Fitting a nanobody to a DUF2750 protein

A surface that mixes oily and polar groups asks two things of a binder: cover the hydrocarbon closely, and repay every polar group that gives up its water with a hydrogen bond or an opposite charge. Our target, a DUF2750 domain-containing protein from Exiguobacterium, has such a site, with hydrophobic side chains from its helices and strands lying beside aspartates, asparagines and a polar loop. All structures and outcomes here are computed, and none is measured.

The target sequence: MFGLSAETDNGWAYAPSIIETTDVLLFFSTPEGALACKAEEWEDYHLIELPLDLFVAGWLPNMADDGLLCGLDWSSDLKGMEYDPETVLETIEEAN

The starting binder, a 116-residue nanobody: EVKLVESGGGLVQPGGSLRLSCAASGSISYLKYMGWYRQTPGKQRDLVADISSGDITNYGDSVKGRFTISRDNTKNTVYLQMNSLKPEDTAVYYCYGSLWWGREYWGQGTQVTVSS

Modelled complex:
């Protein structure tokens, strides 16, 4: 999994949810997909490869605890489906 | 959620050393930063040191060269080695951890007192 992170601060590329009062954290299957979203407020963000085992074991559970949503492989105009972290976990487990 | 527990504080003479430990209730591998802040009464918390998931360290100016931060992912613990302690280092030391999206966790604090 790939995404964009602030170099020195805590920050991950996100968009406000259109369906809930929360944020959608953005993740990509390819580095090119993540970099295509690198603009304006994220111009200085860096590409990060997130190991799938850390994503499943740490990120998804903690995102669920924080009430955050997942955006997977969104287009460069920052549009896409919003998923619960639990749904993403189930999808990854079924694919593997 | 991550729970952080500090240990190793106490009373020490000027020029002495202490080692603080911060044990996390879960894996620290997915935290972006772990580290230490300190606070004296009536003042804001000041950064002492932090360490990133990529082992990049950052130190407050007043402790550079005297303090060393390290971590052990197998024990889910971060350490602060404090050498050449001065009376100015007297404070409550708080363990701190943060997720990549900015969620922060804080320990209860441990008192460090440097006096004759």
């Amino acid at each position: 999994m790939f995404g964009l992170s602030a170099e020195t601060d805590n920050g991950w590329a996100y968009a406000p949810s259109i369906i809930e009062t929360t944020d959608v954290l953005l993740f990509f299957s390819t580095p090119e997909g993540a970099l295509a979203c690198k603009a304006e407020e994220w111009e200085d963000y860096h590409l990060i490869e997130l190991p799938l085992d850390l994503f499943v074991a740490g990120w998804l559970p903690n995102m669920a605890d924080d009430g955050l949503l997942c955006g997977l492989d969104w287009s460069s105009d920052l549009k896409g489906m919003e998923y619960d972290p639990e749904t993403v976990l189930e999808t990854i487990e079924e694919a593997n | 959620e991550v729970k952080l527990v500090e240990s190793g504080g106490g009373l020490v003479q000027p020029g002495g050393s202490l080692r603080l430990s911060c044990a996390a209730s879960g894996s620290i591998s997915y935290l972006k930063y772990m580290g230490w802040y300190r606070q004296t009464p009536g003042k804001q918390r000041d950064l002492v040191a932090d360490i990133s998931s990529g082992d990049i360290t950052n130190y407050g100016d007043s402790v550079k060269g005297r303090f060393t931060i390290s971590r052990d992912n197998t024990k889910n613990t971060v350490y602060l080695q404090m050498n050449s302690l001065k009376p100015e280092d007297t404070a409550v030391y708080y363990c701190y951890g943060s997720l990549w999206w900015g969620r922060e966790y804080w320990g209860q604090g441990t008192q460090v007192t440097v006096s004759s």

Numbering runs sequentially along each chain, with no antibody scheme. At the outset, the binder's CDR1 loop meets target G58 through Y30 and hydrogen bonds to the target's A6–D9 loop segment through K32 and Y33. CDR3 sets W100 and W101 around target W59, while binder R103 pairs with target D66. Each round makes substitutions in the running best and is judged against it.

Round 1. The Y30→I + G54→D variant's predicted grip on the target is tighter than before. In CDR1, Y30 rested against target G58; I30 keeps that contact and adds target L54, which binder S29 now reaches too. A compact hydrocarbon plausibly suits this nonpolar stretch of helix. The binder's position 54, in CDR2, has no lasting target contact before or after, though the credit cannot be divided. Both substitutions carry forward.

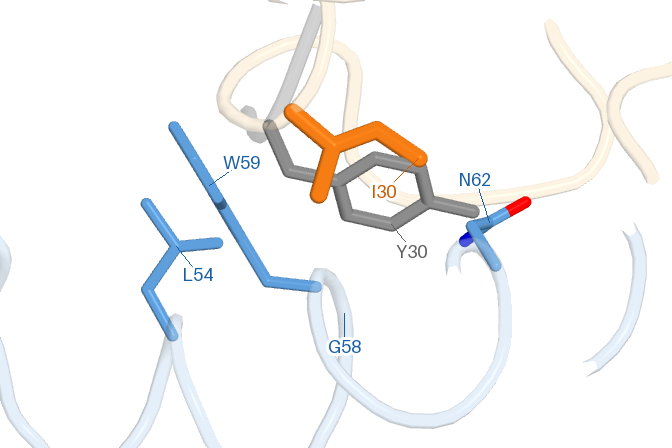
Y30→I near target L54, G58, W59 and N62, with the old side chain gray, the new one orange and target residues blue. Each close-up shows one of several predicted models, with close polar atoms joined by dashes; the text goes by what most predictions agree on, which may be fewer bonds.

Round 2. Introducing I30→Y + L99→F is predicted to lower binding sharply. The variant cannot be placed reliably on the target. I30 had covered target L54 and G58, while L99 in CDR3 only grazed target N10, N62 and D66. Since the starting design accommodates tyrosine at 30, suspicion leans toward the bulky new ring at 99, though it is not tested alone. Neither substitution is kept.

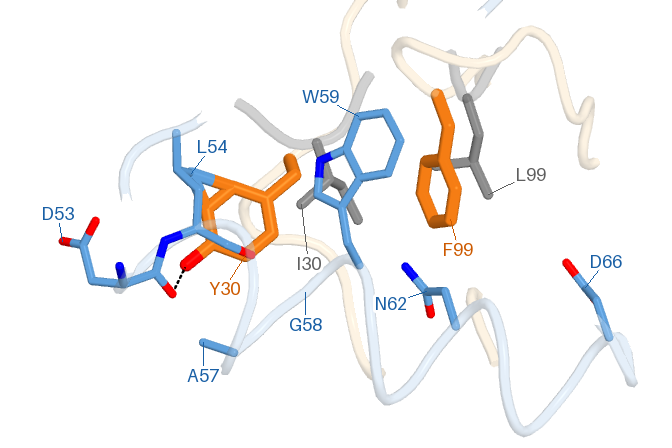
I30→Y + L99→F near target L54, G58, W59, N62 and D66.

Round 3. With I30→M + W100→M, the binder is expected to bind far more loosely, and no trustworthy complex emerges. W100 had nestled among target S5, W12, I48 and W59, its backbone hydrogen bonded to that of target G11. Flexible methionine may be a poor stand-in for that broad, rigid ring, but the change to I30, beside target L54 and G58, could contribute. The running best stands.

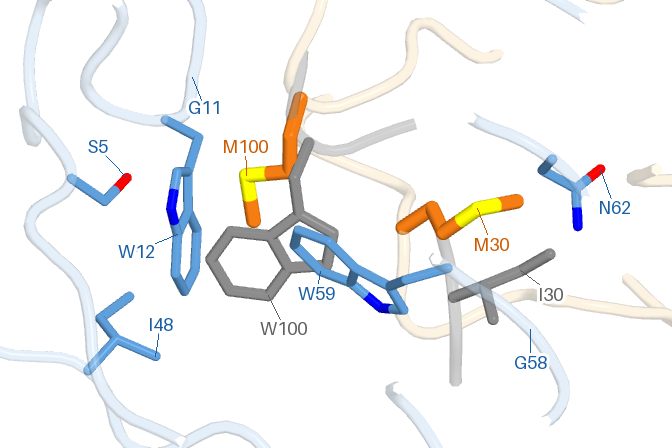
I30→M + W100→M near target S5, W12, I48, G58 and W59.

Round 4. Two changes are made to the binder: W100→Y + W101→Y. The predicted outcome is a steep decline, with the binding position left uncertain. W101 had lain against target L25, W59, N62, M63 and L68 and hydrogen bonded to D66. Tyrosine is still aromatic, but it covers less surface and puts its polar group elsewhere, perhaps among hydrophobic neighbours. Both tryptophans stay.

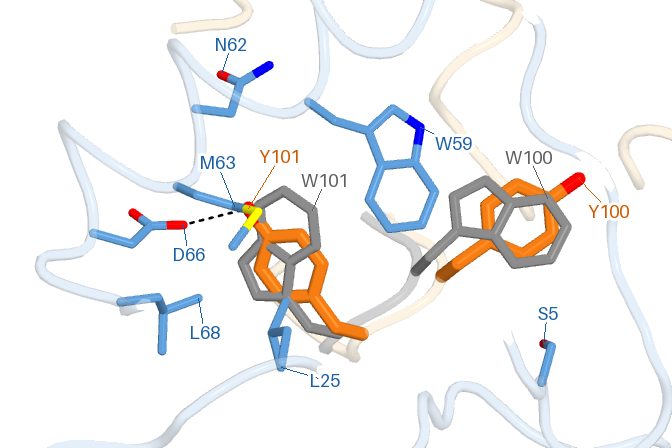
W100→Y + W101→Y near target S5, L25, W59, M63, D66 and L68.

Round 5. The W100→I + W101→K variant's modelled grip is far looser, and it finds no dependable position. Lysine could in principle pair with target D66, but it would also bring a charge among target L25, M63 and L68, where shedding water is costly. With both rings removed from around target W59, neither substitution can be singled out. The pair is dropped.

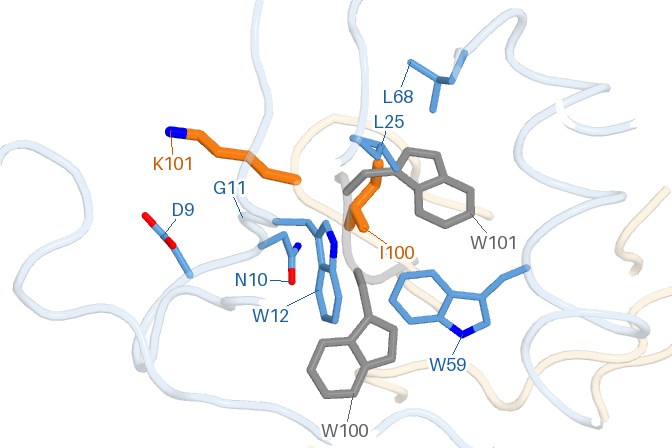
W100→I + W101→K, laid onto the earlier design's pose, near target G11, W12, L25, W59 and L68.

Round 6. Introducing W100→F + Y105→M is predicted to lower binding. F100 keeps tryptophan's neighbours and adds a backbone hydrogen bond with target W12, whereas M105 loses the light touch that this CDR3 tyrosine had on target N62 and D66. Elsewhere, binder S29 gains hydrogen bonds to target W59, I30 trades target L54 for N62, and binder E1 loses its bond to target D65. These mixed shifts offer no single explanation, and the running best stands.

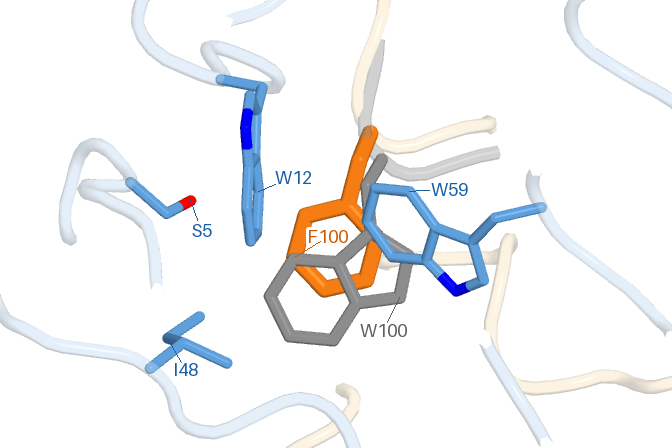
W100→F among target S5, W12, I48 and W59.

Round 7. Given S29→R + G102→L, the binder is expected to bind much more loosely, and its placement becomes unreliable. S29 had sat against target L54, an unpromising partner for a charged group. G102 only skimmed target N10, but glycine permits backbone angles that leucine resists, so it may help shape the CDR3 turn beside the tryptophans. Either could be responsible, and both are discarded.

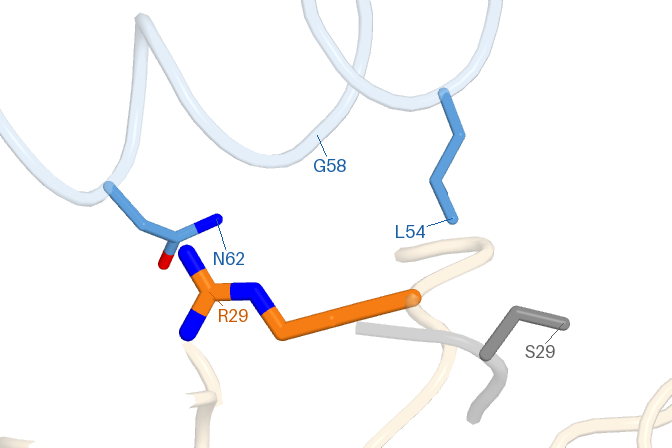
S29→R, laid onto the earlier design's pose, near target L54, G58 and N62.

Round 8. The binder receives I30→S + K32→S. The predicted outcome is a large decline, with no credible arrangement of the complex. Binder K32 had reached along target N10 and hydrogen bonded to S5 and the backbone of A6 and D9. Serine is probably too short to do that, and at 30 it offers little hydrocarbon to target L54 and G58. Neither serine is kept.

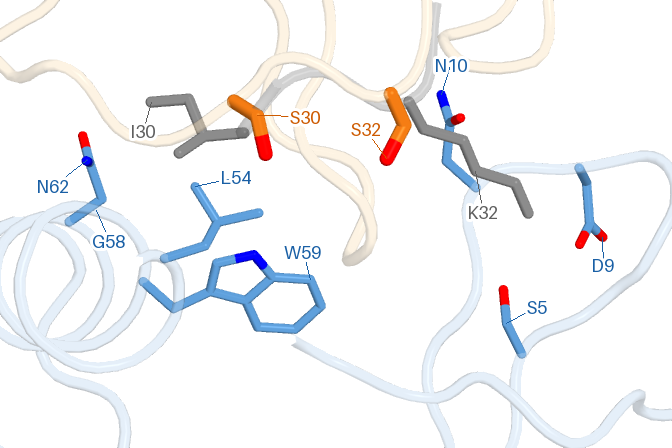
I30→S + K32→S, laid onto the earlier design's pose, near target S5, D9, N10, L54 and G58.

Round 9. The W100→I variant's computed grip is far looser than before. This single substitution is enough to leave the binder without a convincing position. Isoleucine is hydrophobic, but its short, branched shape presumably cannot replace a flat ring between target W12 and W59. Greasiness alone seems insufficient here, so W100 stays.

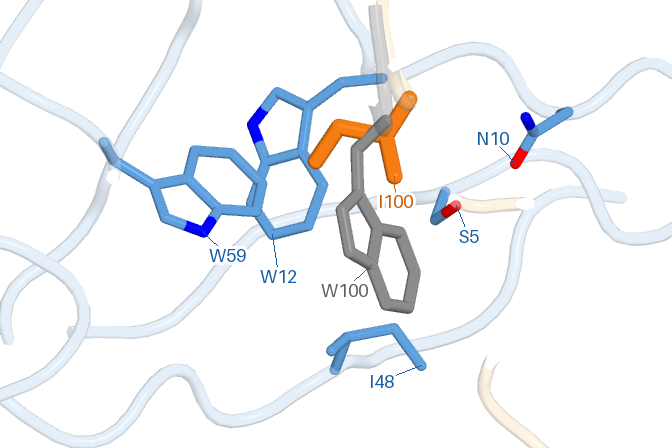
W100→I near target S5, N10, W12, I48 and W59.

Round 10. Introducing S29→L is predicted to raise binding to the target. The partner of this CDR1 position remains target L54, but a leucine now meets it in place of a small polar side chain. The likely benefit is more hydrocarbon hidden from water. L29 joins the running best.

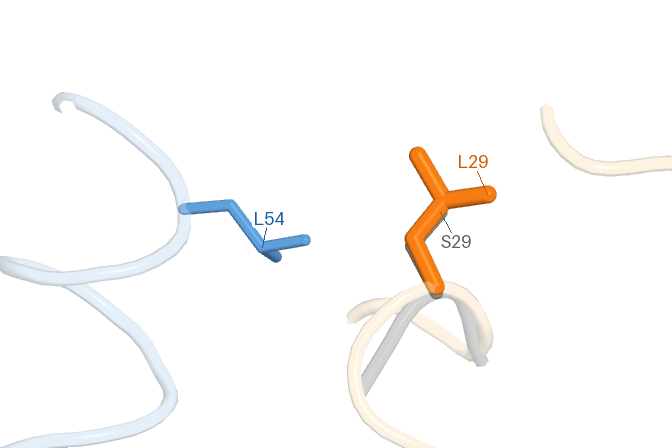
S29→L beside target L54.

Round 11. With S98→R + W101→F, the binder is expected to bind far more loosely, and the complex is left unresolved. In CDR3, S98 had hydrogen bonded to target N10, in a space that may be too tight for arginine. Phenylalanine at 101 lacks the ring NH that tryptophan can offer target D66, and has less surface for target L25, M63 and L68. The two effects cannot be separated, and the running best stands.

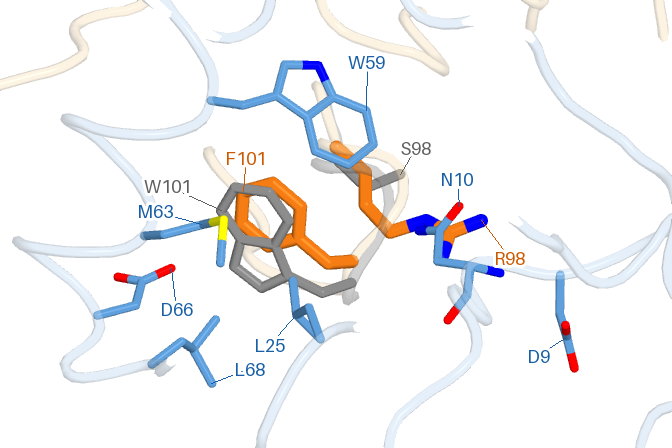
S98→R + W101→F, laid onto the earlier design's pose, near target N10, L25, W59, M63, D66 and L68.

Round 12. Two CDR1 changes are made: I30→V + M34→I. The predicted outcome for binding is an improvement. V30 stays against target G58 and W59 but lets go of L54, while position 34 has no persistent target contact either way. Binder Y33 gains a hydrogen bond to the backbone of target T8, and L99 bonds through its backbone to target N10 and settles against N62, although W100 loses a backbone bond with target W12. The loops may be seating better, through either substitution or both. Both carry forward.

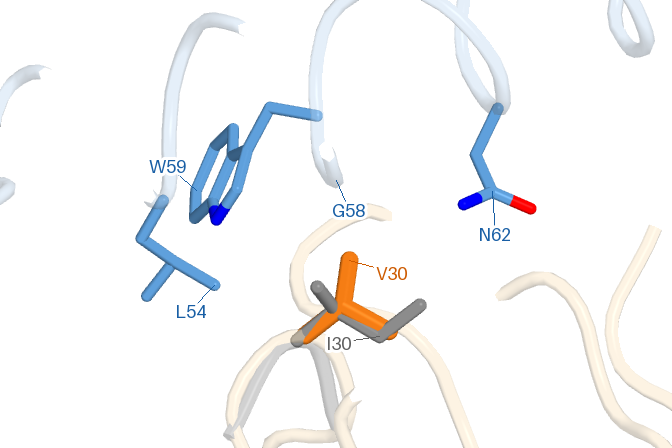
I30→V near target L54, G58, W59 and N62.

Round 13. The K32→S + W100→M variant's predicted grip is much looser. S32 only brushes target D9, giving up lysine's bonds to the A6 and D9 backbone. M100 still meets target W12 and W59, but loses S5, I48 and the bond with G11. Binder Y33 now leans on target D9, while it, S98 and L99 lose their hydrogen bonds to target T8 and N10. The network along this loop appears to unravel, and the pair is dropped.

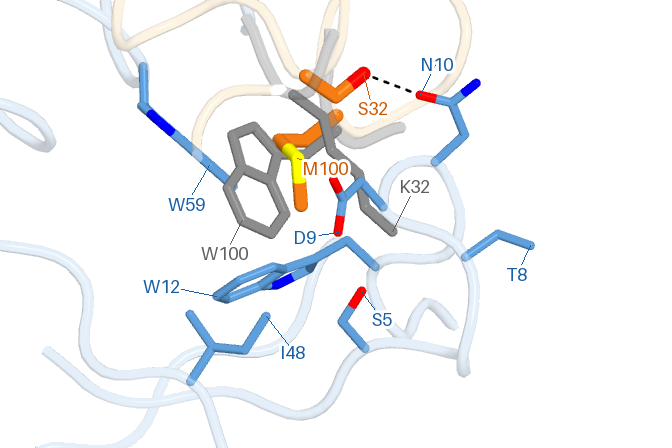
K32→S + W100→M near target S5, D9, N10, W12, I48 and W59.

Round 14. Introducing W101→R + R103→N is predicted to lower binding severely, leaving no reliable view of the new contacts. Both original residues had engaged target D66, W101 by a hydrogen bond and R103 by a salt bridge. Neutral asparagine cannot form that bridge, and arginine at 101 is probably a poor match for tryptophan's hydrophobic surroundings. Neither is kept.

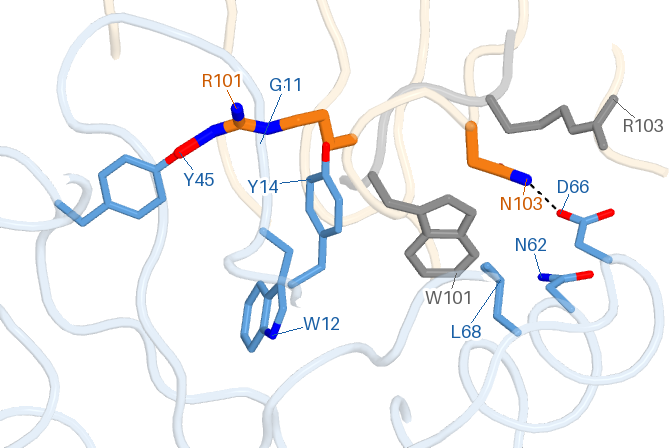
W101→R + R103→N near target W12, N62, D66 and L68.

Round 15. Given Y105→E, the binder is expected to bind more loosely. Like methionine earlier, glutamate loses tyrosine's glancing contact with target N62 and D66. Binder R103 gains hydrogen bonds to target N62, but L99 loses its bond to target N10. The tyrosine may help support CDR3, and a negative charge near target D66 could be an added burden. Y105 stays.

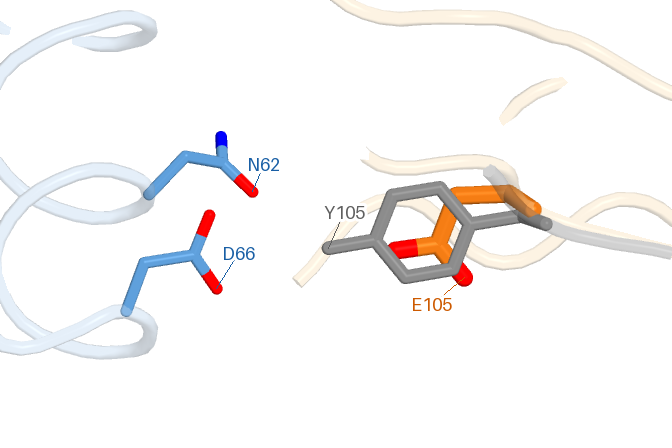
Y105→E near target N62 and D66.

Round 16. A change is made to the binder: W100→F. The predicted outcome for binding is essentially no change. F100 loses target S5 and I48 but keeps W12, W59 and the backbone bond with G11, suggesting that a smaller flat ring can do the main job. That hints at Y105→M as the cost in round 6, although the background differs. With no clear gain, W100 stays.

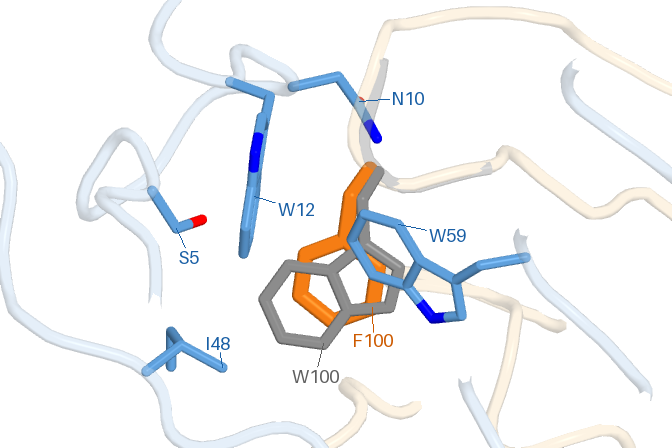
W100→F near target S5, N10, W12, I48 and W59.

Round 17. The W100→L + W101→L variant's modelled grip is far looser, with no position that can be trusted. Leucines preserve hydrophobicity but remove the broad rings around target W59, along with any side-chain hydrogen bond from position 101 to target D66. Shape again seems to matter, and both substitutions are discarded.

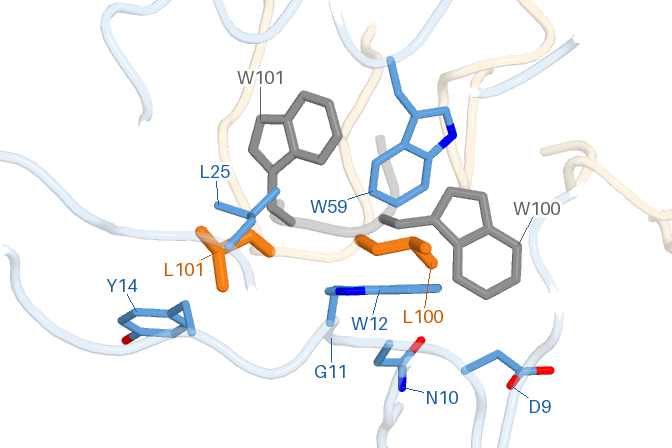
W100→L + W101→L near target G11, W12, L25 and W59.

The best design overall comes from round 12 and differs from the start by S29→L + Y30→V + M34→I + G54→D. It is predicted to bind far better than the starting nanobody, though confidence in its modelled interface is only moderate.

Its sequence: EVKLVESGGGLVQPGGSLRLSCAASGSILVLKYIGWYRQTPGKQRDLVADISSDDITNYGDSVKGRFTISRDNTKNTVYLQMNSLKPEDTAVYYCYGSLWWGREYWGQGTQVTVSS

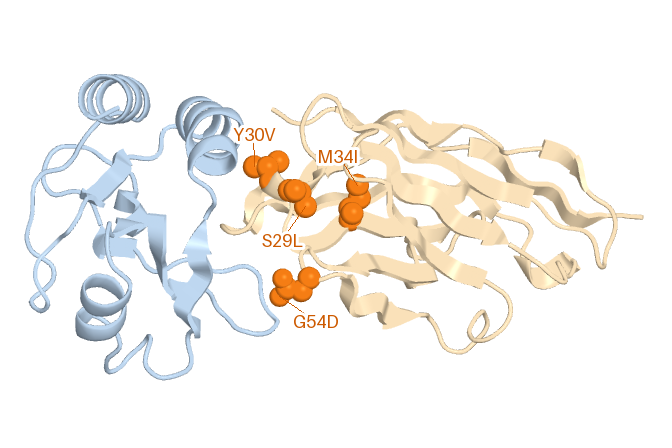
The whole final complex, with the target pale blue, the binder pale orange and side chains that differ from the start as orange spheres.

What does this target want? The predictions favor aromatic rings at the tip of CDR3. Binder position 100 takes tryptophan or phenylalanine against target W12 and W59. At 101 they favor tryptophan, which covers target L25, W59, M63 and L68 while bonding to D66, though it is only ever replaced alongside another residue. In CDR1 they favor modest hydrophobic side chains: leucine at 29 against target L54, and valine at 30, accompanied by I34, against target G58 and W59.

Around that core, the favored design uses binder K32, Y33, S98 and the L99 backbone to hydrogen bond with the target's A6–N10 loop, and R103 to pair with target D66. The predictions argue against isoleucine at 100 and glutamate at 105. More tentatively, because the evidence comes from paired substitutions, they disfavor other non-aromatic residues at 100, shortening K32, adding bulk at 98, 99 or 102, and putting a charge at 29 or 101.